# Fitting a nanobody to the loops of a bacterial hydrolase-family protein

A binding site built largely from loops poses a mixed chemical problem. At this site, on a phospholipase/carboxylesterase/thioesterase domain-containing protein from a Planctomycetota bacterium, leucines, methionines and aromatic rings lay among charged side chains and exposed peptide groups. A binder had to cover the nonpolar surfaces while leaving polar atoms either a partner or access to water.

The binder was a nanobody (VHH) of 121 residues. All structures and outcomes described here came from prediction rather than measurement. Residues are numbered sequentially along each chain, without an antibody numbering scheme.

Target sequence: MLIYEVVPPKRRPRHETAFHCLVLHGLGDSMAGWMPAAPLFDLPELGWVFANAPDEYYGGYSWFELGERMYPDAAGVHRSRAELEETIDHLLGELAIPSERLFVLGFSQGCLMALELALRGPRVFAGVVAISGWVHGIEDYPAQFGAAAPEQHVLMTHGLLDPMLPIDVVRPQAAALKQLGLDLEWREYRKDHGLDPAMEVGDVRRWLNQRMAGALPKPDPLAT

Starting nanobody: QVQLVESGGRLVQTGGSLRLSCAASGDTVNTYFLGWFRQAPGKEREFVAAITPDGKKTYYADSVAGRFTISRDNAKNTVALQMNSLKPEDTAIYYCAAWRGGGFFGSPDYWGQGTQVTVSS

The predicted pose of the binder on its target:
Amino acid sequence: MLIYEVVPPKRRPRHETAFHCLVLHGLGDSMAGWMPAAPLFDLPELGWVFANAPDEYYGGYSWFELGERMYPDAAGVHRSRAELEETIDHLLGELAIPSERLFVLGFSQGCLMALELALRGPRVFAGVVAISGWVHGIEDYPAQFGAAAPEQHVLMTHGLLDPMLPIDVVRPQAAALKQLGLDLEWREYRKDHGLDPAMEVGDVRRWLNQRMAGALPKPDPLAT
Amino acid sequence: QVQLVESGGRLVQTGGSLRLSCAASGDTVNTYFLGWFRQAPGKEREFVAAITPDGKKTYYADSVAGRFTISRDNAKNTVALQMNSLKPEDTAIYYCAAWRGGGFFGSPDYWGQGTQVTVSS
């Protein structure tokens, strides 16, 4: 089970179960490095959860090993997904929420892991935000889709100027997932690998709000 | 604070070799990932190579793997790029870069001013 920190929502939502967002950091980063995302996104009704990846990596943490050509170690990806699934079980119990009230937001390596959870795992999330990453084993789909994959809602974002993960490599992967029927929204920004604090953050904030609003219970029209 | 100064860029013939060097200064430079990026005329900047703080792991873009070798000397606070079997498409301004902590696949924290490499046919 991974180490994580919960930051409760600043404002109690009208419904009794608050949404939370689980944040998965990039290679060599940490939960502490990403905790500024909470005030940056400025979503006072949203709780936040920040996790450290399982492996130490030069003062931070890593989800999986990369070879010299930067290809993911498939066994490492699989082990980290299993650790995340165990961690999410504990987290959902702690928060007393269903997985449909949990967003997953991943950056870089964490983006790959967020997509692994969404596409191969059993849980339907509130939504998945996949930032500046890539898809592991795109050729495995649709055969390896988990039962929850058709019900996911994905926002996938990338930088036109990303020198680490060239958009010409990642854009076709996103297009392939859309062609397989996934509810995946793809957005491009004039940015490098990092998170753009203006346009991208604003769009992610709006997308998360729209997902939360659409999931709220509606009045029963027959209950008068 | 880190400062990075590249050297060694010049004109070379196709098939030739060239070694770039980057002098890194700062009290904690040995805790940084160091690497090289390049920008060809009219193209976007691209990743070339990176090396971990302890020098034990190296990473290369597919376009240079097997031809380029990154190394570092923590006693001298230098990072080098040995470029072999040079091609005209390797023509670019080469930039030294540094990351600390979670920045390896993020934007580098520090950049050098660049050194021009030109590979003639």

In the starting model, the binder's CDR1 and CDR2 loops met target Y57 and Y58, with CDR2 extending to target E65, L66, E68 and M70. Framework residues covered target L161, P163 and M164, and CDR3 lay against target L27. Each variant was compared with the best design up to that point, called the reference.

## CDR2 and the target's tyrosine pair

In the Y59->L variant, the predicted interaction with the target was greatly weakened. Binder Y59, in CDR2, had formed a hydrogen bond with target Y57 while resting against target L66 and M70. Leucine offered a hydrophobic surface but neither the ring nor the hydroxyl. No reliable binding arrangement emerged, so its contacts could not be assessed, and the starting design remained the reference.

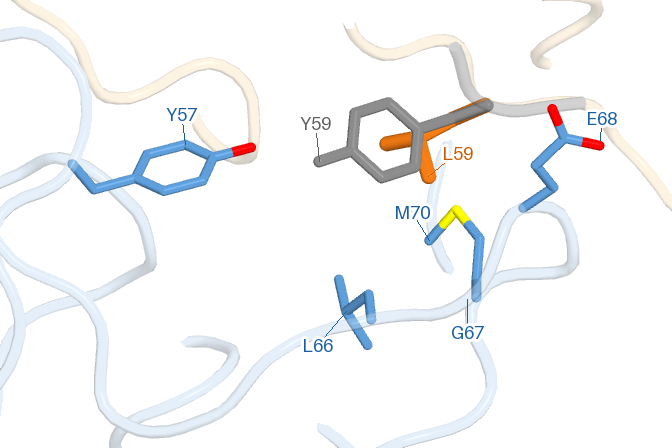
The Y59->L mutation, with the old side chain in gray, the new one in orange, and target Y57, L66, G67, E68 and M70 in blue. Throughout, dashed lines are the polar contacts of just the one model drawn; the description keeps to bonds found in a majority of the models.

T58->K, at the adjacent CDR2 position, was predicted to be favorable for binding. The threonine had been hydrogen-bonded to target E68, whereas the lysine only grazed that residue. A positive charge can attract a glutamate without close contact, which may have helped, but the contacts alone did not explain the gain. This variant became the reference.

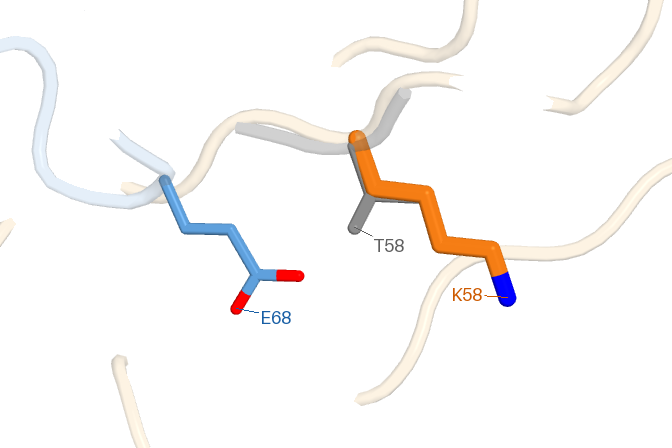
The T58->K mutation beside target E68.

Modeling suggested that, upon G101->A in CDR3, the binder gained affinity for the target. Both glycine and alanine made only marginal contact with target Y58, so no new interaction accounted for the result. A methyl group may have restrained the loop while demanding little room. The mutation was carried forward, making T58->K/G101->A the reference.

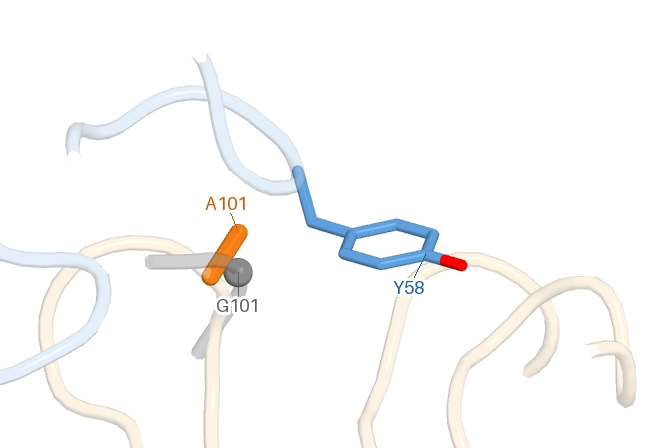
The G101->A mutation beside target Y58.

When Y59->L was made in this new reference, the modeled interaction was again greatly weakened. This time the leucine could be placed: it kept the tyrosine's contact with target M70 but lost the packing against target L66 and the hydrogen bond to target Y57. Hydrophobic character alone appeared insufficient, and the mutation was discarded.

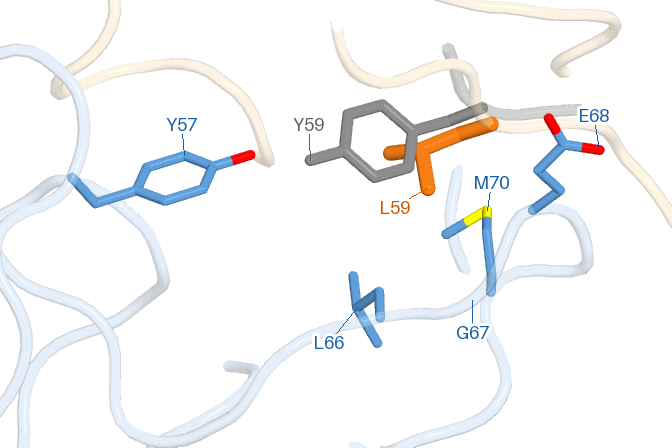
The Y59->L mutation among target Y57, L66, G67, E68 and M70.

Y59->W was computed to be strongly unfavorable. Tryptophan lay against target E68 and M70 and hydrogen-bonded to the backbone of target L66, giving up the tyrosine's bond to target Y57. Binder T52 also lost its hydrogen bond to target Y58. The larger ring, with its differently placed donor, probably disturbed the seating of CDR2, and the reference kept its tyrosine.

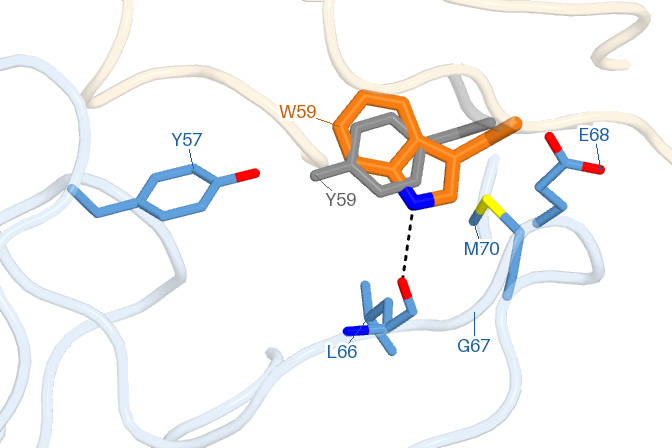
The Y59->W mutation among target Y57, L66, G67, E68 and M70.

Upon P53->H, also in CDR2, the binder was predicted to lose affinity. Proline and histidine both packed against target Y58, leaving no obvious explanation in the contacts. Because proline restricts backbone rotation, it may have held this turn in a suitable shape. It was retained.

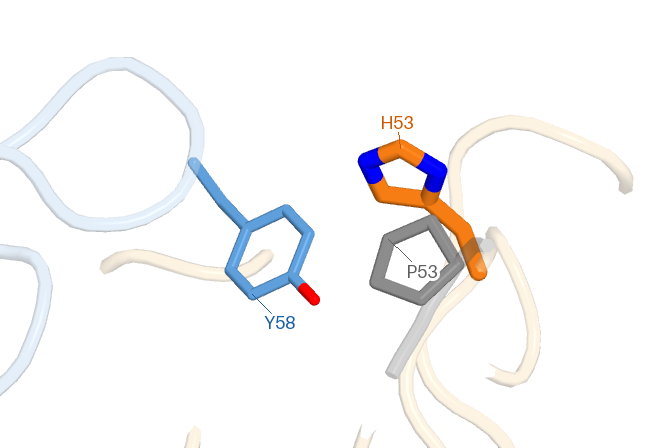
The P53->H mutation beside target Y58.

## The hydrophobic patch and neighboring target E68

In the F105->G variant, the predicted interaction was approximately preserved. Binder F105, in CDR3, had contacted target L27, L66, M70 and M164. Glycine surrendered that packing, kept the backbone hydrogen bond to target H193, and added a main-chain hydrogen bond with target L27. The new bond may have offset the missing ring, a reminder that a well-packed side chain need not be indispensable. With no clear gain, the reference was unchanged.

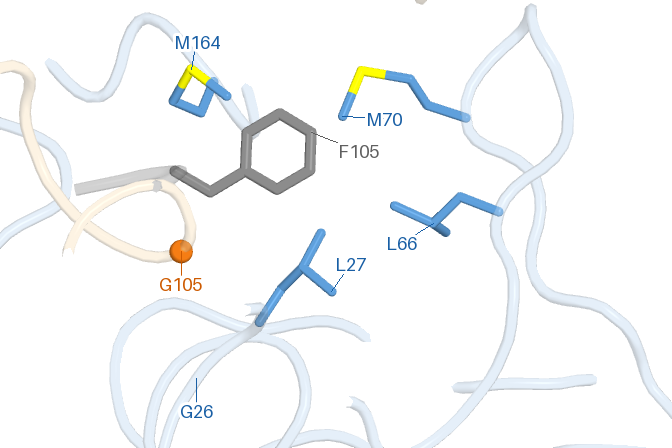
The F105->G mutation with target G26, L27, L66, M70 and M164.

K58->H had essentially no effect on computed binding. Where the lysine had only brushed target E68, histidine packed against it and formed a hydrogen bond. Meanwhile, binder framework residue Y60 lost its packing on the same glutamate, so the changes may have canceled. Lysine stayed in the reference.

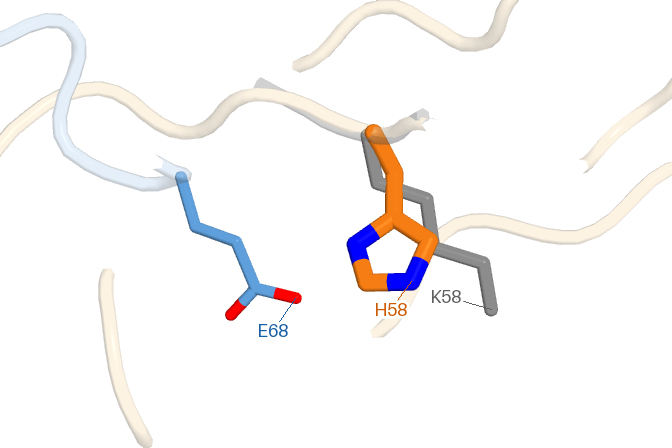
The K58->H mutation beside target E68.

Modeling indicated that the reversion K58->T cost the binder affinity, even though it restored the hydrogen bond to target E68. That bond evidently did not decide the order at this position, since histidine and threonine both made it and only histidine matched lysine. Threonine's short, branched side chain may have suited the position less well than either longer one. The reversion was not kept.

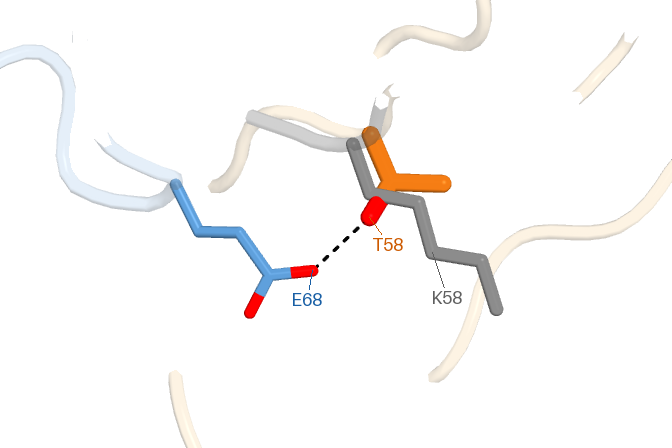
The K58->T mutation beside target E68.

## The rim around target Y57 and Y58

In the D54->M variant, the predicted interaction was severely weakened. Binder D54, in CDR2, had both packed against target Y58 and hydrogen-bonded to it. With methionine, the complex could not be modeled with confidence. Replacing a compact hydrogen-bond acceptor with a long nonpolar chain plausibly removed an anchor, and aspartate was retained.

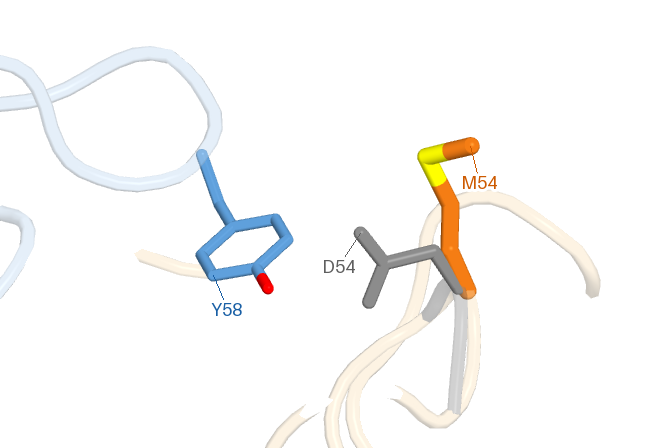
The D54->M variant superimposed on the earlier design's pose, beside target Y58.

A101->L was unfavorable in the prediction. Leucine packed against target Y58, which alanine had scarcely reached, but a salt bridge between binder D62 and target R69 was lost elsewhere. The added bulk may have shifted the binder. Alanine, which had outperformed both a smaller and a larger residue, stayed in place.

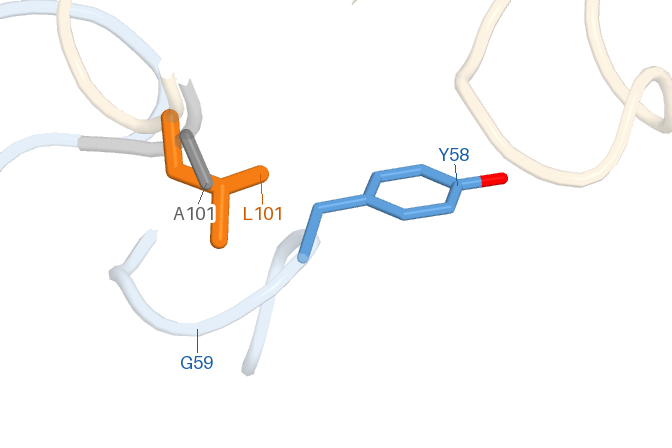
The A101->L mutation beside target Y58 and G59.

Modeling suggested that, upon F33->W in CDR1, the binder suffered a large loss of affinity. Phenylalanine had rested against both target Y57 and Y58, whereas tryptophan made only glancing contact with target Y57. The bigger ring thus gave less packing, probably because it could not settle into the same space. The mutation was discarded.

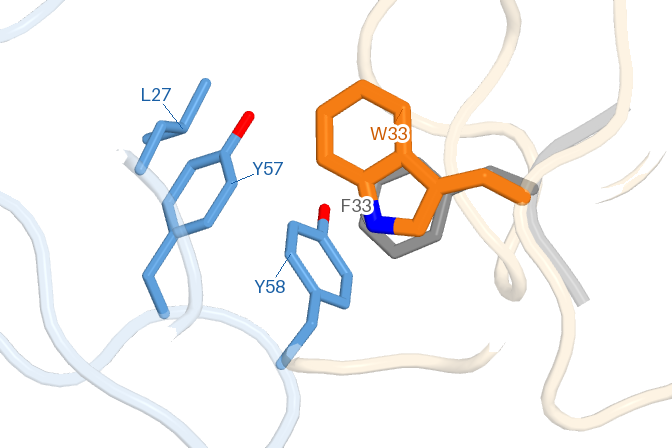
The F33->W mutation with target L27, Y57 and Y58.

In the Y59->D variant, the computed interaction was sharply weakened, and no dependable model of the complex was obtained. Aspartate was probably too short to reproduce the hydrogen bond to target Y57, and its charge would have been costly to bury beside target L66 and M70. The reference kept tyrosine, for which aliphatic, larger aromatic and acidic replacements had all fared much worse.

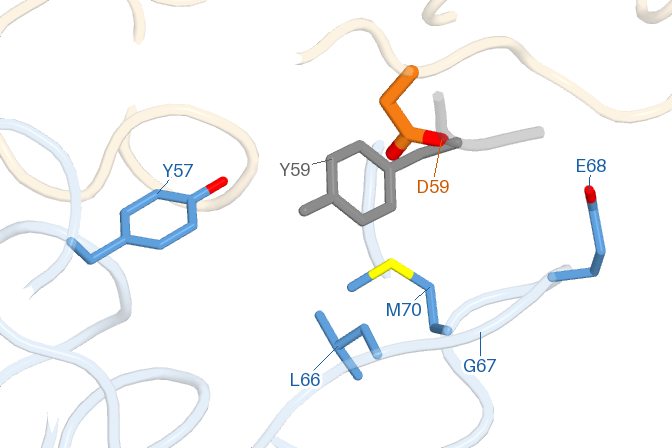
The Y59->D mutation with target Y57, L66, G67, E68 and M70.

## CDR3 and the surface near target H193

F104->Y was predicted to be favorable. The phenylalanine had contacted target L27, while the tyrosine lay against target D29, F107, H193 and G194. New main-chain hydrogen bonds joined binder G102 to target Y58 and binder F105 to target L27, although binder S107 lost its hydrogen bond to target D192. No hydrogen bond was identified for the added hydroxyl itself. The benefit may instead have come from a more polar ring settling among partly polar neighbors and drawing the CDR3 backbone into a better fit. This variant became the reference.

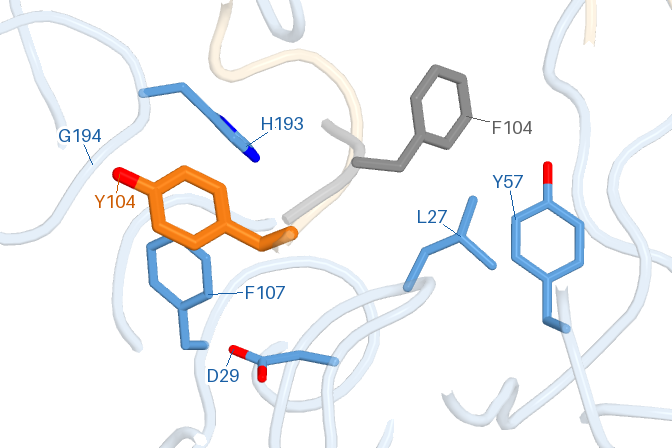
The F104->Y mutation with target L27, D29, Y57, F107, H193 and G194.

Upon G106->D, the modeled binder lost affinity. Glycine had lightly touched target M164, whereas aspartate sat at the fringe of target F107, H193 and G194. Contacts changed along CDR3: binder A101 now packed against target G28, the backbone of binder G103 hydrogen-bonded to target D29, and binder Y104 met target W34. In exchange, binder Y104 left target D29 and F107, and binder G102 lost its main-chain bond to target Y58. Accommodating a charged side chain apparently pushed the loop into a less favorable arrangement, and glycine was retained.

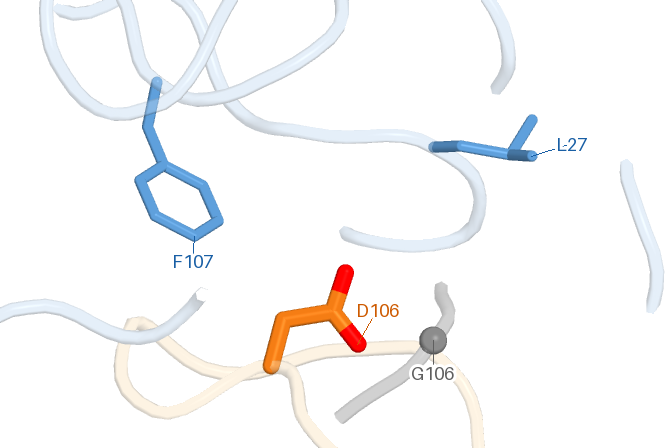
The G106->D mutation, with the old binder superimposed on the new pose, near target L27 and F107.

## The assembled interface

The best design overall was T58->K/G101->A/F104->Y. Its predicted binding was far better than that of the starting nanobody, and its interface was modeled with confidence.

Final sequence: QVQLVESGGRLVQTGGSLRLSCAASGDTVNTYFLGWFRQAPGKEREFVAAITPDGKKKYYADSVAGRFTISRDNAKNTVALQMNSLKPEDTAIYYCAAWRAGGYFGSPDYWGQGTQVTVSS

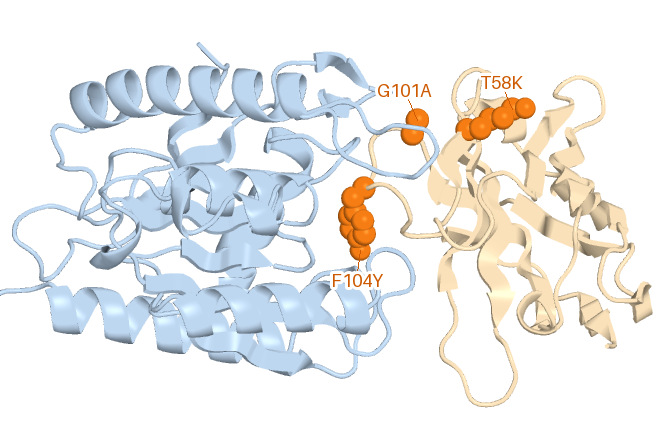
The whole final complex, with the target in pale blue, the binder in pale orange, and side chains that differ from the start as orange spheres.

The predictions favored a close fit around target Y57 and Y58. On the binder, this meant phenylalanine at 33, proline at 53, a short hydrogen-bond acceptor (aspartate) at 54, and a tyrosine at 59 that combined hydrogen bonding with packing on target L66 and M70. Binder F37 and F47 covered the nonpolar surface around target M164, and binder K57 formed a salt bridge with target E65, but these positions were never varied.

The predicted gains came from lysine at binder position 58, where histidine served about equally well, a small alanine at 101, and tyrosine at 104. Binder position 106 favored glycine over aspartate, while 105 tolerated the loss of its ring, at least before F104->Y was introduced. The models argued against tryptophan at binder position 33, histidine at 53, methionine at 54, leucine at 101, and every replacement tried at 59. Overall, they favored keeping the CDR1 and CDR2 contacts with the target's tyrosine pair and choosing CDR3 side chains that let the loop's backbone pair with the target's.